# Side-chain swaps in a nanobody against an S1 motif domain

The target was the S1 motif domain of polyribonucleotide nucleotidyltransferase from Aquifex aeolicus.

Target sequence: GDVYEGKVVRVEPYGAFIEYAPGKVGLLHVSKMKERVKDARQKYKVGDVVKVKVVEIDEQGRPKFTDDV

Starting nanobody sequence: EVQLLESGGGEVQPGGSLRLSCAASGFTLSSYFMSWYRQAPGKQREWVSTIYTDGSTRYAESVKGRFTISRDNAKNTLYLQMSSLRAEDTAVYYCARLVFRHEGPGVDLLADVWGQGTLVTVKP

Here is the predicted structure of the unmutated complex.
């Protein structure tokens, strides 16, 4: 489906990396967050569980997410 | 030298329990995401469970509620407590250290160190 329950595995100022399947990681960029933040570390930390939805696929086949589900 | 060494495998009856251990040397185990994988005869290696640096855990659906991943930081050892074992749990079990690898704007999470494995056989 389009919605995953993922785990935050790394957080950078520009976004959170979400493990949505074993070893499979996609990006939840700050611009795609429901709540606007300037630094993703203000909202997410490693270990958080988050529901995410695929909004696009990058050129390497990695999903990009939104947390607006 | 970075090494992982599994132990605790053996033969067990259906419904039985085993605890697997994975002794880490050459690195601090709690500084890394650590996983268990397994490989049944004739099948591809499959993910079982991960413990993250904050101590949180995740499990494959097939083992959820029956297996528990944990670690003992003082002993630098990873554990997999297995209960309610079934024939389909028969496999060689491996522990693995996960690392991030950067590739362009993305990040991959992959195993860079594997143990040699310990065999678990659940008798019919």
């Amino acid at each position: 489906g389009d919605v995953y329950e993922g785990k935050v595995v790394r957080v950078e100022p520009y976004g959170a990396f979400i493990e949505y399947a074993p070893g499979k990681v996609g990006l939840l960029h700050v611009s795609k967050m429901k709540e606007r933040v300037k630094d993703a570390r203000q909202k997410y930390k490693v270990g958080d569980v988050v529901k995410v939805k695929v909004v696009e696929i990058d050129e390497q086949g990695r999903p990009k997410f939104t947390d607006d589900v | 030298e970075v090494q992982l060494l599994e132990s605790g495998g053996g033969e067990v009856q259906p419904g039985g329990s085993l605890r697997l251990s994975c002794a880490a040397s050459g690195f601090t185990l709690s500084s890394y995401f650590m996983s268990w994988y397994r490989q049944a005869p004739g099948k591809q290696r499959e993910w079982v469970s991960t413990i993250y640096t904050d101590g949180s855990t995740r499990y494959a659906e097939s083992v959820k509620g029956r297996f528990t991943i944990s670690r003992d930081n003082a002993k630098n050892t990873l554990y997999l407590q297995m209960s309610s074992l079934r024939a389909e749990d028969t496999a060689v079990y491996y522990c693995a250290r996960l690392v991030f690898r950067h590739e362009g704007p993305g990040v991959d999470l992959l195993a860079d160190v594997w143990g040699q494995g310990t065999l678990v056989t659940v008798k019919p």

All structures and binding effects described here were predicted by computation, and none is an experimental finding.

## 1. Leu110→Ile

With Leu110→Ile in CDR3, the binder was predicted to outbind the starting design. Neither leucine nor isoleucine kept a steady contact with the target, so the contacts did not explain the gain. Isoleucine branches closer to the backbone and may have influenced the loop's shape. This design became the reference, meaning the best so far and the base for the next swap.

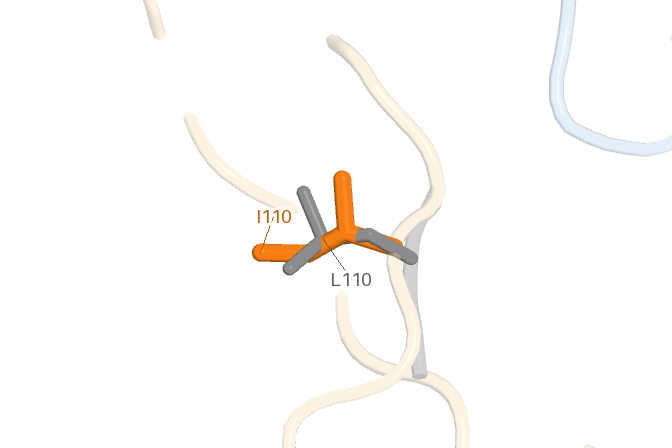
Leu110→Ile, with the old side chain in gray and the new in orange; target residues, blue in close-ups, were too distant to draw here. Each close-up shows one of several predicted models, with close polar atoms joined by dashes; the text follows the consensus of the predictions, so the two can differ.

## 2. Arg58→Lys

The Arg58→Lys design, altered in CDR2, performed worse than the reference in the prediction. Arginine had hydrogen-bonded to the backbone of target Glu5 and Glu19 and rested against target Lys7. The lysine design could not be placed reliably on the target. Keeping the positive charge was evidently not enough, and arginine stayed.

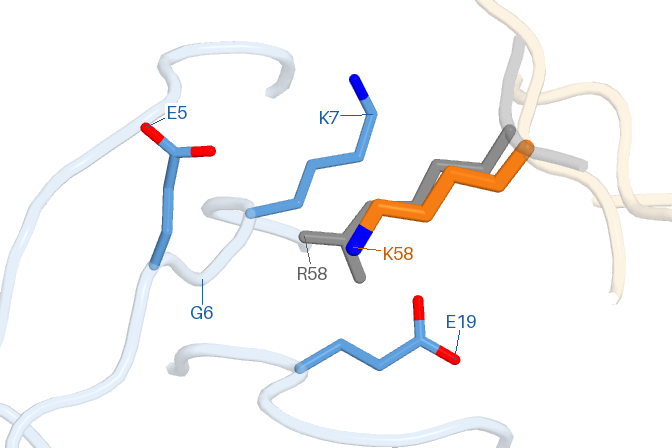
Arg58→Lys beside target Glu5, Gly6, Lys7 and Glu19.

## 3. Phe33→Asp

For Phe33→Asp in CDR1, the computed comparison with the reference came out far worse. The phenylalanine ring had lain against target Val9 and Val46, whereas aspartate left the binding arrangement uncertain. A short, charged side chain probably covered these valines poorly and was costly to remove from water. The swap was dropped.

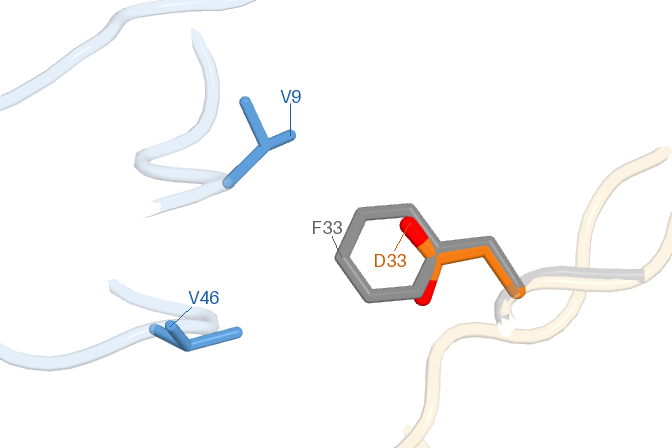
Phe33→Asp, laid onto the earlier design's pose, with target Val9 and Val46.

## 4. Arg58→Gln

The next design carried Arg58→Gln in CDR2, and its predicted binding was far weaker than that of the reference. Glutamine can donate hydrogen bonds, but no dependable structure showed whether it replaced arginine's bonds to the backbone of target Glu5 and Glu19. The size of the loss went unexplained, and the reference stood.

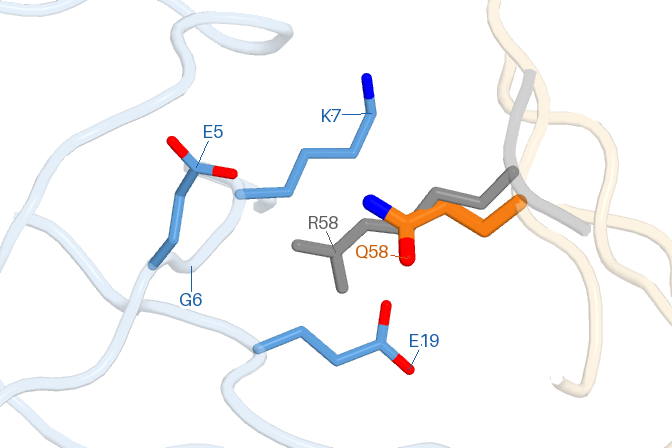
Arg58→Gln with target Glu5, Gly6, Lys7 and Glu19.

## 5. Pro105→Ile

With Pro105→Ile in CDR3, the modelled binder roughly matched the reference. Proline had only brushed target Asp58 and Gln60, and isoleucine made similarly faint contact with target Phe17 and Lys64. Neither side chain seemed to contribute much to the interface. Proline was retained.

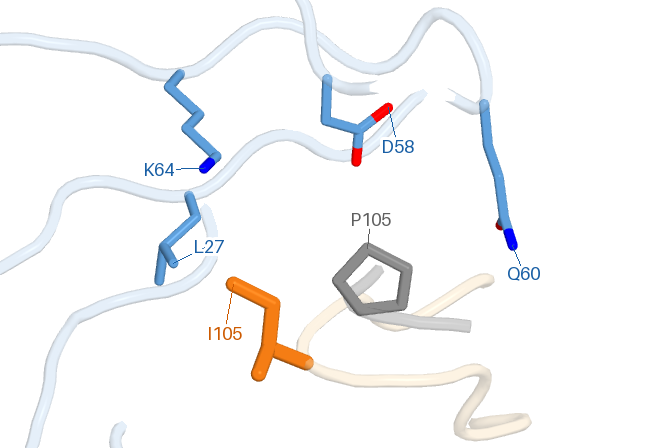
Pro105→Ile near target Leu27, Asp58, Gln60 and Lys64.

## 6. Ser56→Leu

Against the target, the Ser56→Leu design was predicted to perform far worse than the reference. This CDR2 serine had hydrogen-bonded to target Lys7, and no reliable complex emerged with leucine. Losing the hydroxyl and setting nonpolar bulk beside a charged group could both have hurt. Serine stayed.

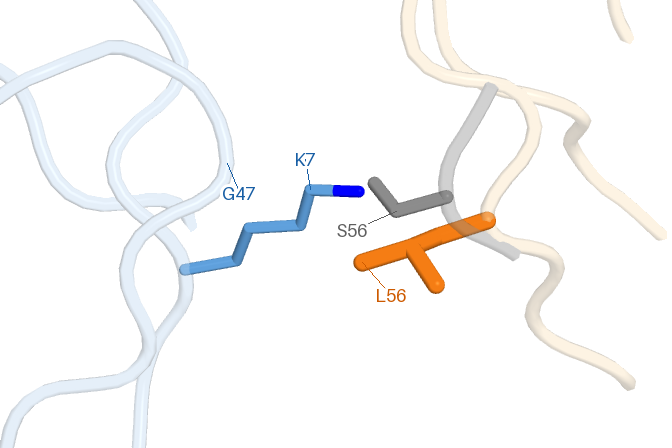
Ser56→Leu with target Lys7 and Gly47.

## 7. Phe33→Met

Set against the reference, Phe33→Met in CDR1 gave a worse prediction. Phenylalanine had covered target Val9 and Val46, while the methionine design's placement was uncertain. Methionine cost less than aspartate had, suggesting that hydrophobic character helped but that a broad, rigid ring suited the valines better than a flexible chain. Phenylalanine was kept.

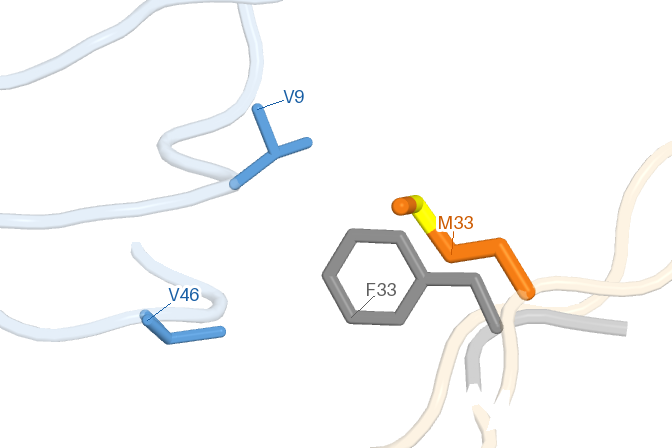
Phe33→Met beside target Val9 and Val46.

## 8. Leu109→Tyr

This design carried Leu109→Tyr in CDR3, and its computed binding was far weaker than that of the reference. Leucine had only grazed target Glu19, Gly23 and Val25, and the tyrosine design could not be positioned with confidence. Such light contacts did not account for the loss, though the larger ring may have fitted poorly or disturbed the loop. The swap was discarded.

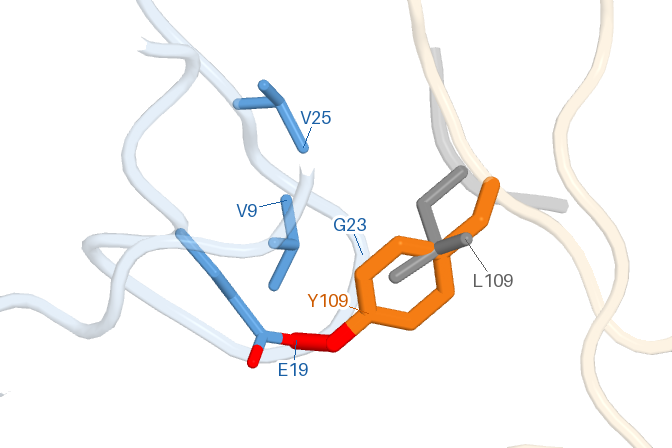
Leu109→Tyr among target Val9, Glu19, Gly23 and Val25.

## 9. His102→Asp

With His102→Asp in CDR3, the binder was predicted to outbind the reference by a wide margin. Histidine had hydrogen-bonded to target Arg10, and aspartate formed a salt bridge with the same residue. A carboxylate can accept hydrogen bonds from arginine while also complementing its positive charge, which probably explained the gain. This design, carrying Ile110 and Asp102, became the reference.

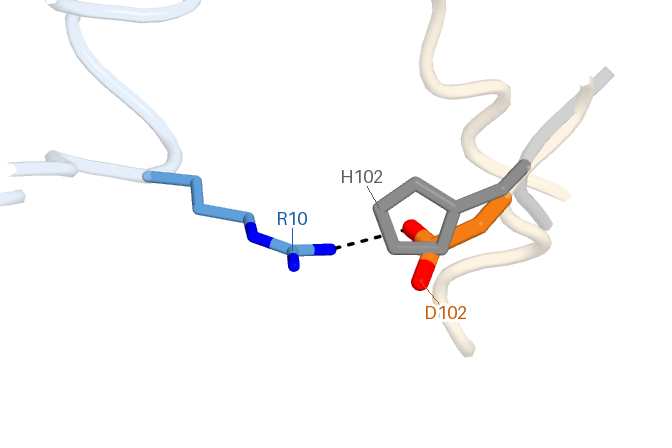
His102→Asp with target Arg10.

## 10. Arg58→Asn

The Arg58→Asn design performed better than the reference in the prediction. Asparagine gave up the CDR2 arginine's hydrogen bonds to the backbone of target Glu5 and Glu19, and only skimmed target Lys7, against which arginine had packed. The contacts therefore did not explain the improvement.

Removing a positive charge near that lysine could not be the whole reason either, since neutral glutamine had fared badly in design 4. Asn58 joined Ile110 and Asp102 in the new reference.

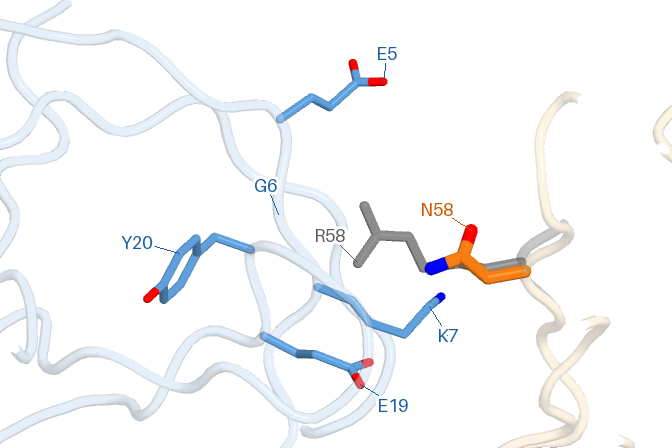
Arg58→Asn near target Glu5, Gly6, Lys7, Glu19 and Tyr20.

## 11. Phe100→Trp

For Phe100→Trp in CDR3, the modelled result was far worse than for the reference. Phenylalanine had sat against target Val9 and Arg10, and tryptophan yielded no trustworthy bound structure. Both are aromatic, so the loss suggested a space that suited a single ring better than a fused pair. Phenylalanine remained.

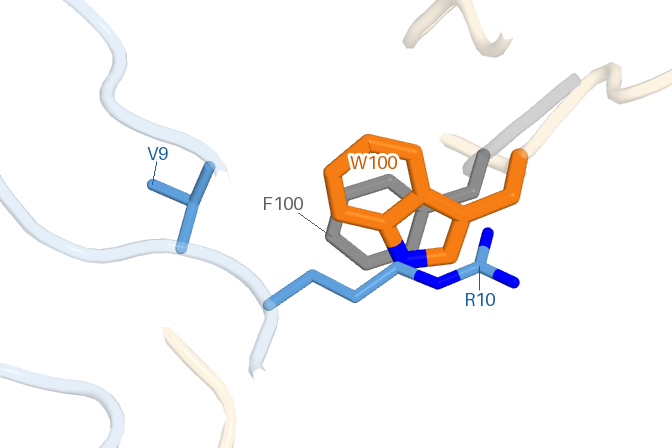
Phe100→Trp beside target Val9 and Arg10.

## 12. Asn58→Gln

The swap here was Asn58→Gln in CDR2, and predicted binding was weaker than that of the reference. Longer by one methylene group, glutamine packed against target Lys7, which asparagine had hardly reached. The added contact did not explain the loss, but the comparison suggested that the amide's distance from the backbone mattered. Asparagine stayed.

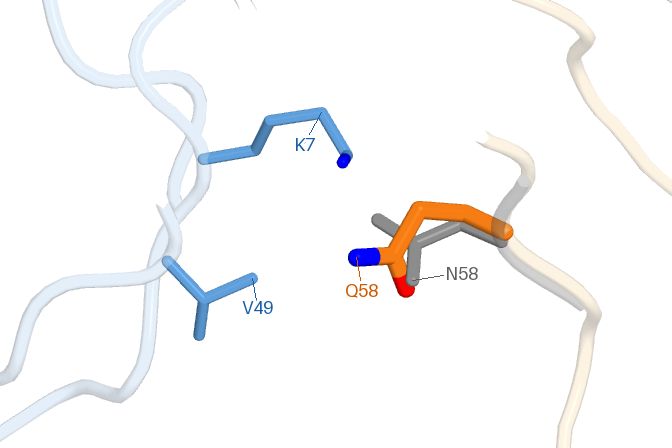
Asn58→Gln with target Lys7 and Val49.

## 13. Val107→Ala

With Val107→Ala in CDR3, the binder was expected to be about level with the reference. Valine had leaned on target Phe17, whereas the smaller alanine just reached target Val25.

Contacts also shifted along the loop. Binder Glu103 gained a backbone hydrogen bond to target Arg10, and binder Asp108 settled against target Gly23 and Lys24. Meanwhile, the salt bridges from binder Asp102 to target Arg10 and from binder Asp108 to target Arg62 disappeared. These gains and losses may have cancelled out. Valine was retained.

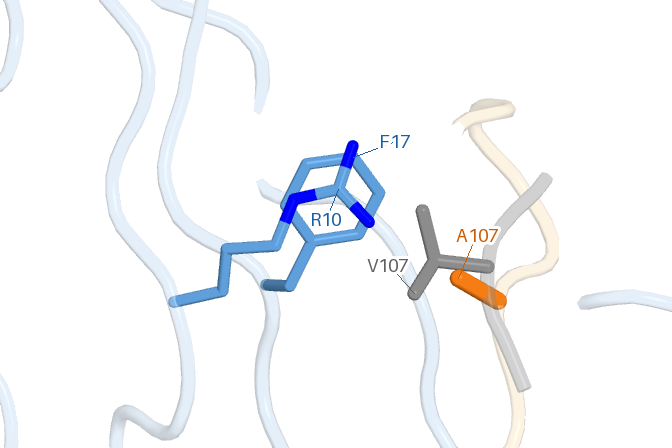
Val107→Ala near target Arg10 and Phe17.

## 14. Asn58→Ala

Against the target, the Asn58→Ala design was computed to perform worse than the reference. The CDR2 asparagine had lightly touched target Lys7, and alanine made no lasting target contact. Small size alone thus seemed insufficient, and the amide may have contributed in a way the contacts did not reveal. The reference was unchanged.

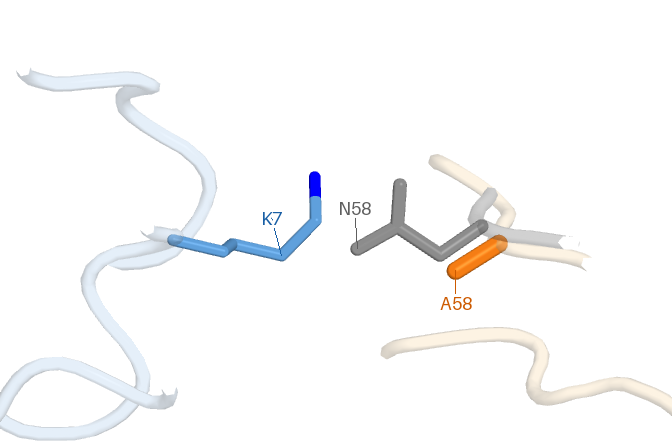
Asn58→Ala with target Lys7.

## 15. Tyr52→Glu

Compared with the reference, Tyr52→Glu in CDR2 came out far worse in the prediction. Tyrosine had packed against target Lys7 and Val9 while hydrogen-bonding to target Glu19. How the glutamate design would sit was unclear, but it lacked the ring and probably brought a negative charge close to that target glutamate. Tyrosine was kept.

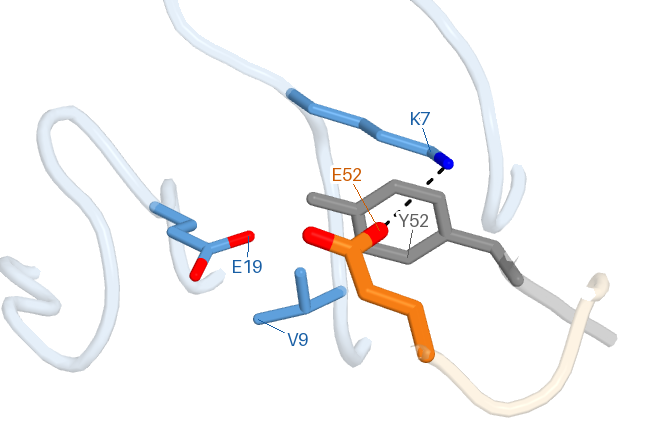
Tyr52→Glu beside target Lys7, Val9 and Glu19.

## 16. Asp108→Trp

This design introduced Asp108→Trp in CDR3, and its modelled binding was far weaker than that of the reference. Aspartate had formed a salt bridge with target Arg62, and no convincing complex was obtained with tryptophan. The lost charge pairing, the added bulk or both could have been responsible. The swap was not carried forward.

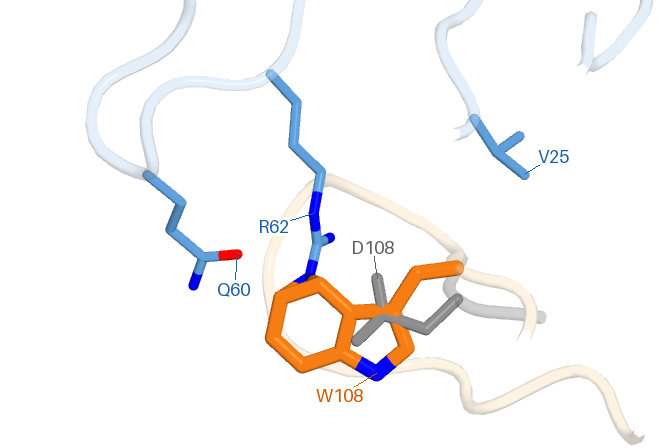
Asp108→Trp with target Val25, Gln60 and Arg62.

## 17. Asn58→Glu

With Asn58→Glu in CDR2, the binder was predicted to fall far short of the reference. Asparagine had made only glancing contact with target Lys7, while glutamate packed against it and formed a salt bridge. These contacts did not explain the loss. Repulsion from target Glu5 and Glu19, or the cost of partly burying a charge, may have outweighed the new pairing. Asparagine remained.

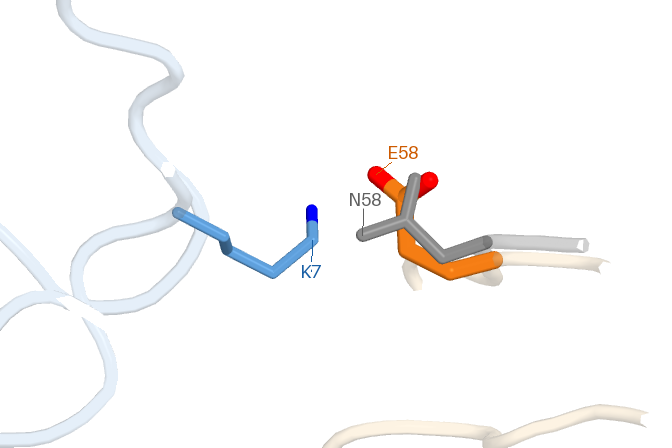
Asn58→Glu beside target Lys7.

## 18. Leu109→Asp

The Leu109→Asp design performed far worse than the reference in the prediction. The CDR3 leucine had lain just within reach of target Glu19, Gly23 and Val25, and aspartate left the binder's placement in doubt. Repulsion from target Glu19 was possible, but tyrosine had also fared badly, pointing to a broader preference for leucine's shape and nonpolar character. Leucine stayed.

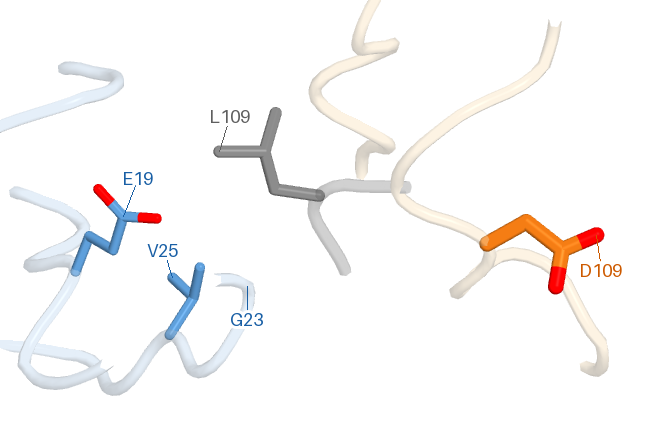
Leu109→Asp, laid onto the earlier design's pose, with target Glu19, Gly23 and Val25.

## The resulting nanobody

The best overall was design 10, carrying Arg58→Asn/His102→Asp/Leu110→Ile. It was predicted to bind far better than the starting nanobody, and its interface was modelled with moderate confidence.

Final sequence: EVQLLESGGGEVQPGGSLRLSCAASGFTLSSYFMSWYRQAPGKQREWVSTIYTDGSTNYAESVKGRFTISRDNAKNTLYLQMSSLRAEDTAVYYCARLVFRDEGPGVDLIADVWGQGTLVTVKP

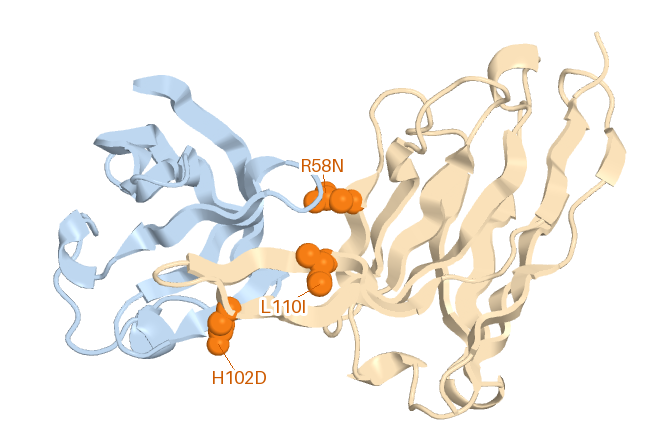
The whole final complex, with the target in pale blue, the binder in pale orange and the side chains from Arg58→Asn/His102→Asp/Leu110→Ile as orange spheres.

## What this target wants from a binder

The predictions favored aromatic side chains around target Val9. Binder Phe33, Tyr52 and Phe100 all packed against it, while also reaching target Val46, Lys7 and Arg10, respectively. Every replacement tried for these rings lowered predicted binding. Framework Trp47 of the binder rested on target Pro22 but was never varied.

They also favored well-placed partners for the target's charges. Binder Asp102 paired with target Arg10 and gave the largest single predicted gain, and binder Asp108 paired with target Arg62. Binder Ser56 and Tyr52, both bearing hydroxyls, hydrogen-bonded to target Lys7 and Glu19, respectively.

Some binder positions mattered despite little or no target contact: the preferred residues were asparagine at 58, leucine at 109 and isoleucine at 110. By contrast, positions 105 and 107 each tolerated the one swap tried.

On these predictions, the changes to avoid were extra bulk at binder positions 56, 100, 108 and 109, and acidic side chains at 33, 52, 58 and 109. As Glu58 showed, a new salt bridge did not by itself make for a better predicted binder.